# Tuning a nanobody against ribonuclease VapC

The target is ribonuclease VapC from Microcella, possibly a single domain of it. The binding site spans several helices, a short strand and loops, including the proline-rich tail.

Target sequence: MIVVDASVLVALVSGSAEEVGRAAAALEEEPHWVVPEHTMIECVSAMRSMTLRGAMRTGRLADDVQQLVDLHLDVWPTEPLLGRVIALMQNVSAFDAAYLALAEELSAPFVTLDRRLASVPGIRCTVRVPGADDLSPSPRR

Starting nanobody: QVQLQESGGGLVQAGGSLRLSCAASGSLSSFIFMGWYRQAPGKQREFVAISHGDDTHYAGSVKGRFTISRDNAKNTVYLQMNSLEPEDTAVYYCNVAYGRTFYWGQGTQVTVSA

Predicted complex (target, then binder):
């Protein structure tokens, strides 16, 4: 299983073909995607922002949200994680801390497009960041 | 469950053209993306082309020579390969994303002779 950041899901569903390729490369080896409770709304908020700045056609929004719903993500409760979220919040937002805390709880890798999350002090999980030129979802050892 | 069948590979002289086909067992509109990848002997599988919505992206080595397209009525994805070079020799794989699963075809061999 992997914990998946909203930025990766939005790139997969609503991104340019290049962004989709990067997201796919990060996700291809593991079909069990886990997220904290807030992730769906975070994705919808990000998609709305994309339409407002012209990065995405407004006419796609409902269809892309439906594609996100059809992923049937494994959603985990955040309440048991709040103690760890508070401990991490000094260096990251509470939203980012929820992803990190969930990945720690599950002993699972965390996949994100934000390279800064790989260097958060005191994290206890592996952070995977897709590279700018890593568009190969081929099997890697 | 999605099944993919590639075809259209073969032997071609340098400077020639081939069109690869990938027949899918589902509606193309239900896929998040569709793409083509290739693997040369002794090398890692590498990206060739991807189609996502109305957008396309190509590897730098094939840009301007290869074109990805689709025919929704036939549930078929194509890769038109022009100006082929010996370094394009590889097994070419069709790939799609449906839900949380990435499906691969069995591959079709393309061989470009000098």

Residues are numbered sequentially along each chain, without an antibody numbering scheme. All structures and binding effects are computed rather than measured, and may be mistaken. Each trial mutates the working design, the best nanobody so far, and is compared with it.

## Trial 1: D55I

Problem: What happens when isoleucine replaces this CDR2 aspartate?

Solution: D55I weakens predicted binding and is dropped. Binder D55 rests against target A17 and hydrogen-bonds to its backbone. Isoleucine's side chain cannot make that bond, a likely cause, though the variant has no reliable pose.

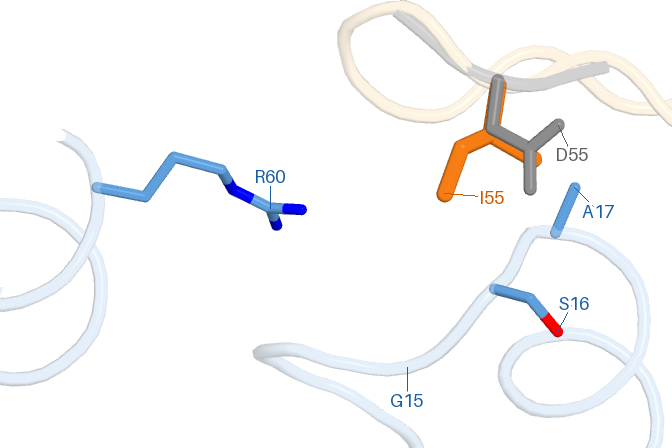
D55I overlaid on the earlier pose, with the old side chain gray, the new one orange, and target G15, S16, A17 and R60 blue. Each close-up shows one of several predicted models, with close polar atoms joined by dashes; the text follows the consensus of the predictions, so the two can differ.

## Trial 2: D55Y

Problem: How does tyrosine fare at the same position?

Solution: D55Y is also a predicted loss, so aspartate stays. The variant cannot be placed confidently, but both substitutions suggest that target A17 suits a short, polar partner.

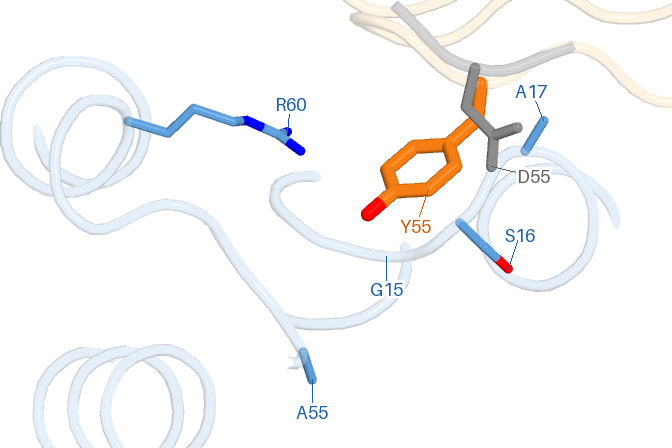
D55Y overlaid on the earlier pose, near target S16, A17 and R60.

## Trial 3: H57F

Problem: What follows from exchanging one ring for another in CDR2?

Solution: H57F strengthens predicted binding and enters the working design. Phenylalanine keeps histidine's contacts with target A17 and E18 and adds L135, whose hydrophobic side chain probably favors the nonpolar ring.

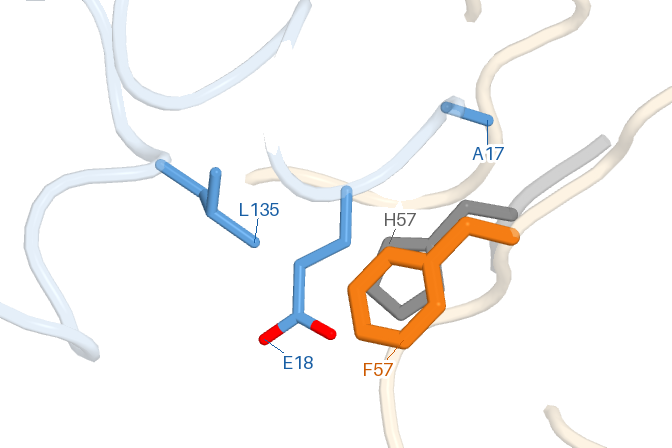
H57F beside target A17, E18 and L135.

## Trial 4: T56V+F57R+R100Q

Problem: How do these CDR2 and CDR3 mutations act together?

Solution: Predicted binding is weaker, and the set is discarded. Previously, binder T56 grazes target A17, binder F57 reaches target L135, and binder R100 hydrogen-bonds to the target backbone at P31 and L71. No dependable pose emerges, and no single mutation can be blamed.

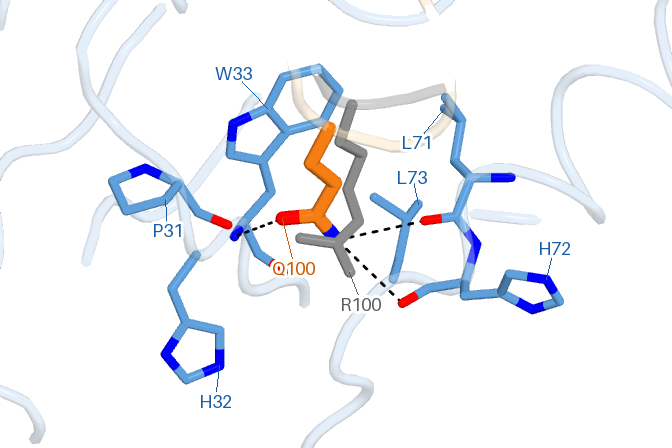
R100Q near target P31, W33 and L71.

## Trial 5: I50Y

Problem: What does tyrosine do at CDR2 position 50?

Solution: I50Y brings a large predicted loss and is rejected. Isoleucine lies against target A17, where a bulky ring may not fit, although the variant's placement is uncertain.

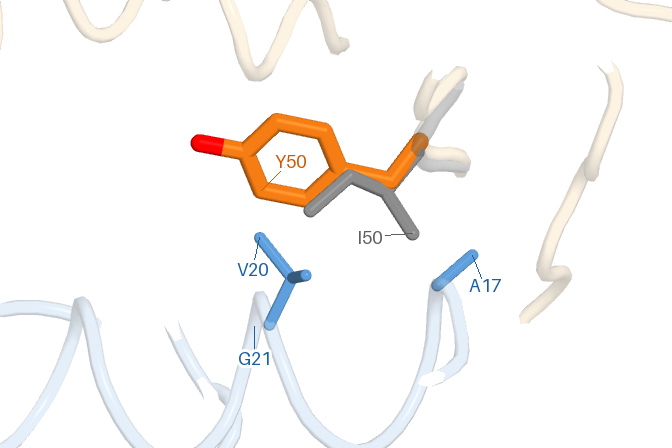
I50Y overlaid on the earlier pose, near target A17, V20 and G21.

## Trial 6: G53Y

Problem: What happens when a CDR2 glycine becomes tyrosine?

Solution: G53Y gives a predicted gain and is kept. Glycine has no steady target contact, whereas tyrosine leans on target R60 and D64 and hydrogen-bonds to D64. A ring with a polar tip seems suited to this charged patch.

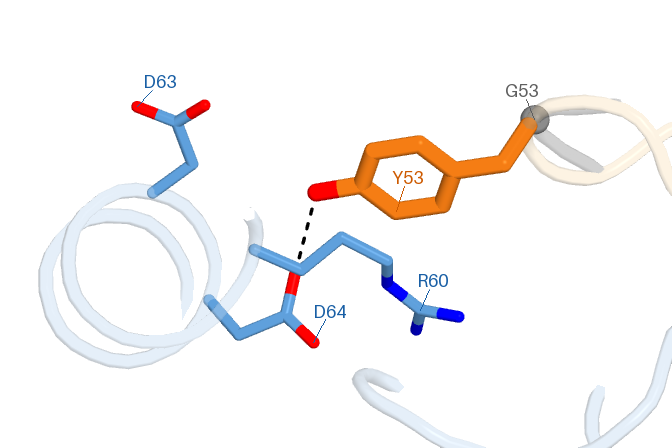
G53Y beside target R60, D63 and D64.

## Trial 7: F57G

Problem: How does the nanobody respond to glycine at position 57?

Solution: With F57G, predicted binding is far weaker, so phenylalanine remains. No trustworthy pose results, but glycine has no side chain to cover target A17, E18 and L135, and may also loosen CDR2.

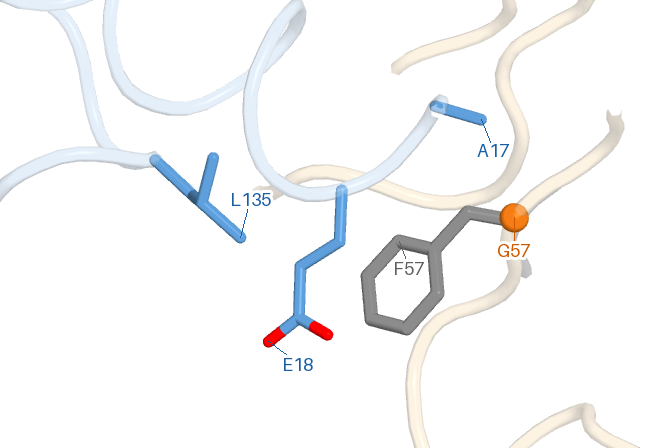
F57G beside target A17, E18 and L135.

## Trial 8: F102Q

Problem: What is the effect of glutamine at this CDR3 position?

Solution: F102Q causes a large predicted loss and is set aside. Phenylalanine nestles among target A24, L27, E28 and W33. A polar amide probably suits this mostly hydrophobic patch poorly, though its own contacts are unresolved.

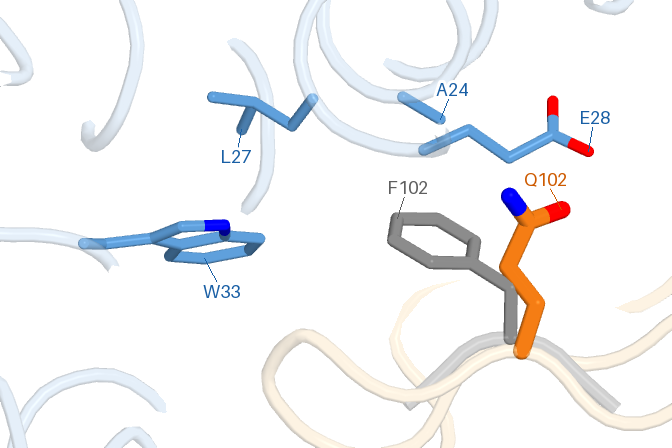
F102Q overlaid on the earlier pose, near target A24, L27, E28 and W33.

## Trial 9: F33Y

Problem: What does adding a hydroxyl to this CDR1 ring do?

Solution: F33Y makes predicted binding stronger and is carried forward. Both rings touch target V20 and A24, so the contacts do not explain the gain.

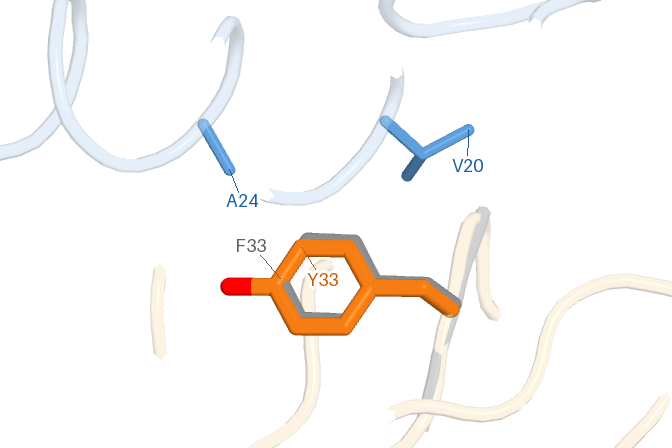
F33Y beside target V20 and A24.

## Trial 10: M34T+A97M+G99K

Problem: How does this combination across CDR1 and CDR3 fare?

Solution: It yields a predicted gain, and all three mutations join the working design. Unlike alanine, binder M97 reaches target L12 and W33, plausibly filling a hydrophobic space. Binder position 34 still lacks steady contact, and 99 only brushes the target. Meanwhile, binder F102 trades target L27 and E28 for E29 and P137. Methionine offers a tempting explanation, but its effect is not isolated.

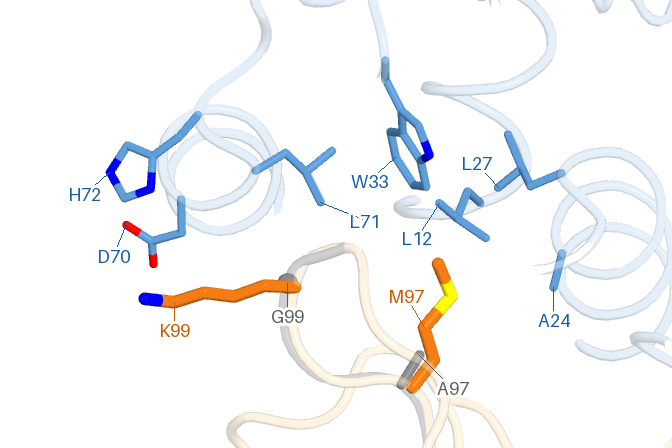
A97M and G99K with target L12, W33, D70, L71 and H72.

## Trial 11: I32F+K99N+R100L

Problem: What results from a ring in CDR1 and two neutral residues in CDR3?

Solution: Predicted binding falls sharply, and none is kept. Binder position 32 loses target L12 while retaining Q67, and 99 remains marginal. Binder L100 still touches target W33 and L71 but lacks arginine's hydrogen bonds to the target backbone. Either missing interaction could contribute.

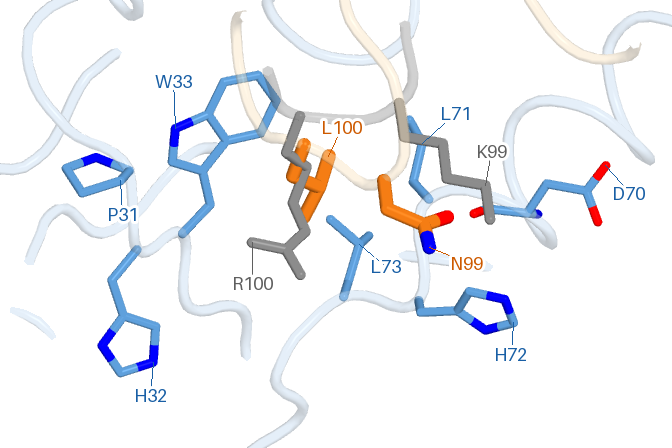
R100L and K99N near target P31, W33, D70 and L71.

## Trial 12: L28I

Problem: What happens when a CDR1 leucine becomes its isomer?

Solution: L28I leaves predicted binding about the same and is not adopted. Neither residue steadily touches the target, which probably explains the tolerance.

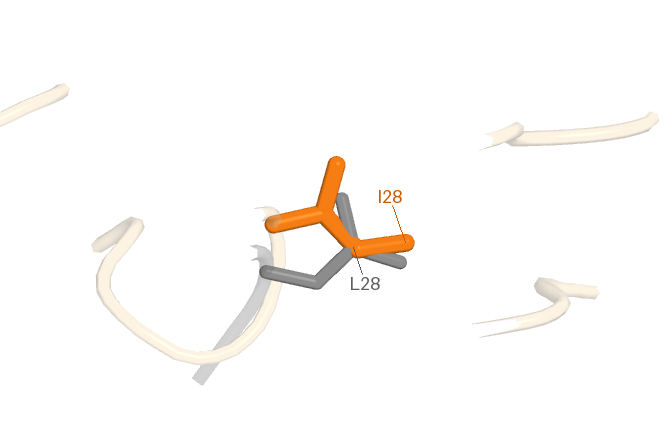
L28I, with no target residue near enough to draw.

## Trial 13: T56F+F57Y+R100Y

Problem: How do three aromatic substitutions combine?

Solution: The result is a predicted loss, so the working design stands. Binder F56, like threonine, only skims target A17, while binder Y57 keeps the ring's contacts and adds a hydrogen bond to target E18. Binder Y100 lies against target W33, L71 and H72 but gives up arginine's bonds to the backbone, which may outweigh the additions.

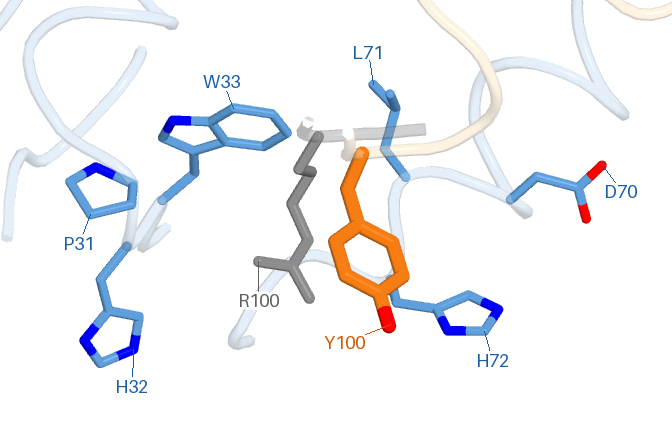
R100Y near target P31, W33, L71 and H72.

## Trial 14: I32W

Problem: What does tryptophan do at CDR1 position 32?

Solution: I32W greatly weakens predicted binding, and isoleucine stays. Like phenylalanine, tryptophan retains target Q67 but loses L12. A compact, branched side chain apparently reaches that leucine better than a broad ring does.

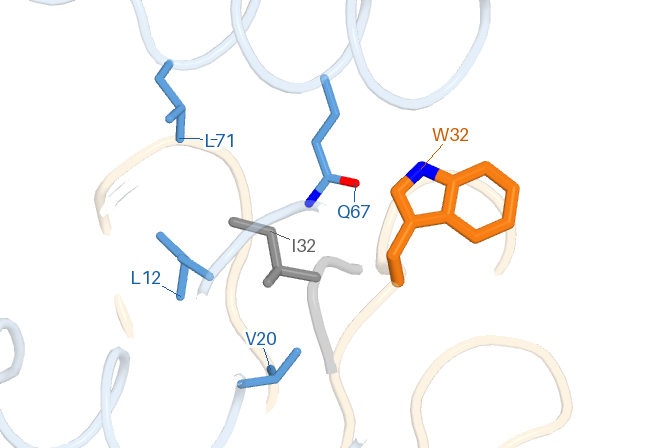
I32W among target L12, V20, Q67 and L71.

## Trial 15: H52Y

Problem: How does tyrosine compare with this CDR2 histidine?

Solution: H52Y is a large predicted loss and is discarded. Histidine hydrogen-bonds to the target backbone at V13 and G15. Tyrosine preserves the V13 bond and the packing against target A17 and V20, but misses G15. Its longer side chain probably cannot reproduce the geometry of histidine's ring nitrogens.

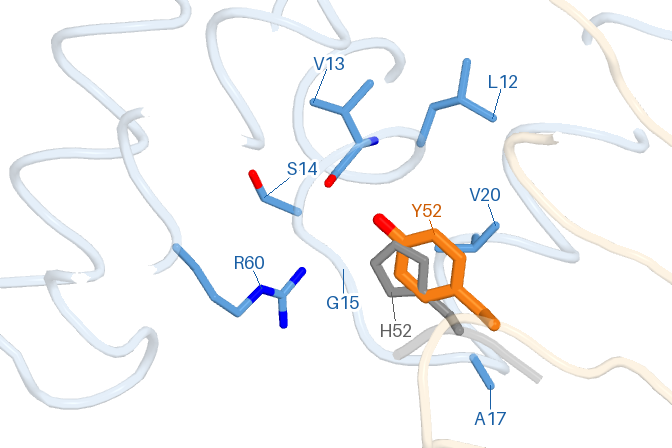
H52Y beside target V13, G15, A17 and V20.

## Trial 16: Y33K+I50L+Y53F

Problem: What is the joint effect of these CDR1 and CDR2 mutations?

Solution: They weaken predicted binding and are dropped. All three positions keep their packing partners, but binder F53 lacks the hydroxyl that bonds to target D64. Binder H52 also loses its bonds to target V13 and G15, so the cost may be partly indirect.

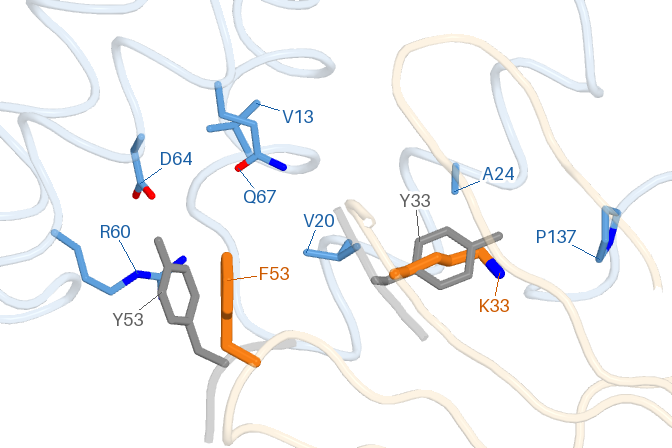
Y53F and Y33K with target V20, A24, R60 and D64.

## Trial 17: Y53G

Problem: What happens if position 53 returns to glycine?

Solution: Predicted binding is essentially unchanged by Y53G, and tyrosine is retained. Contacts with target R60 and D64 vanish, while binder F102 regains target L27. Tyrosine's earlier benefit may depend on the surrounding sequence, which has since changed.

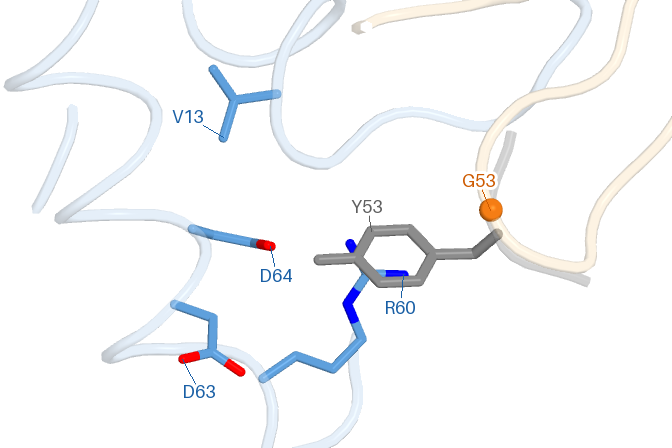
Y53G near target V13, R60, D63 and D64.

## Trial 18: H52F

Problem: How does phenylalanine fare at position 52?

Solution: H52F leaves predicted binding far weaker, so histidine remains. The pose is uncertain, but this side chain cannot hydrogen-bond to target V13 or G15. Together with H52Y, this suggests that an aromatic ring alone is insufficient.

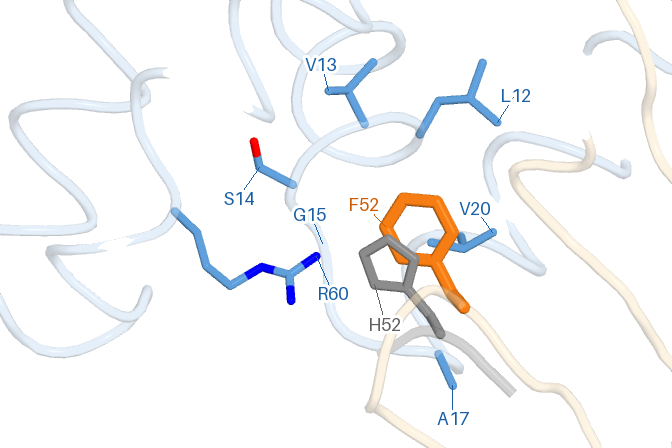
H52F near target V13, G15, A17 and V20.

## What this target wants from a binder

The best design carries F33Y+M34T+G53Y+H57F+A97M+G99K. Its predicted binding is far stronger than the starting nanobody's, and its interface is modelled with confidence.

Final nanobody: QVQLQESGGGLVQAGGSLRLSCAASGSLSSFIYTGWYRQAPGKQREFVAISHYDDTFYAGSVKGRFTISRDNAKNTVYLQMNSLEPEDTAVYYCNVMYKRTFYWGQGTQVTVSA

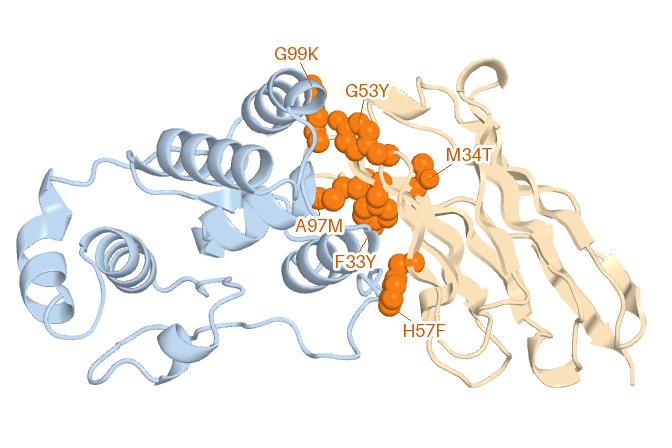
The final complex, with the target pale blue, the binder pale orange and the mutated side chains as orange spheres.

The predictions favor polar side chains that meet the target's backbone: binder H52 at target V13 and G15, and binder D55 at target A17. Binder R100 probably serves likewise at target P31 and L71, though it is only mutated in combinations.

Around these bonds, they favor well-fitted hydrophobic packing: binder I32 on target L12, I50 on target A17, Y33 on target V20 and A24, F57 on target L135, and F102 on target A24. Binder M97 on target L12 and W33 is a plausible contributor, while binder Y53 appears dispensable in the final design.

They disfavor bulky rings at binder positions 32 and 50, tyrosine or phenylalanine at 52, isoleucine or tyrosine at 55, and removal of the rings at 57 and 102.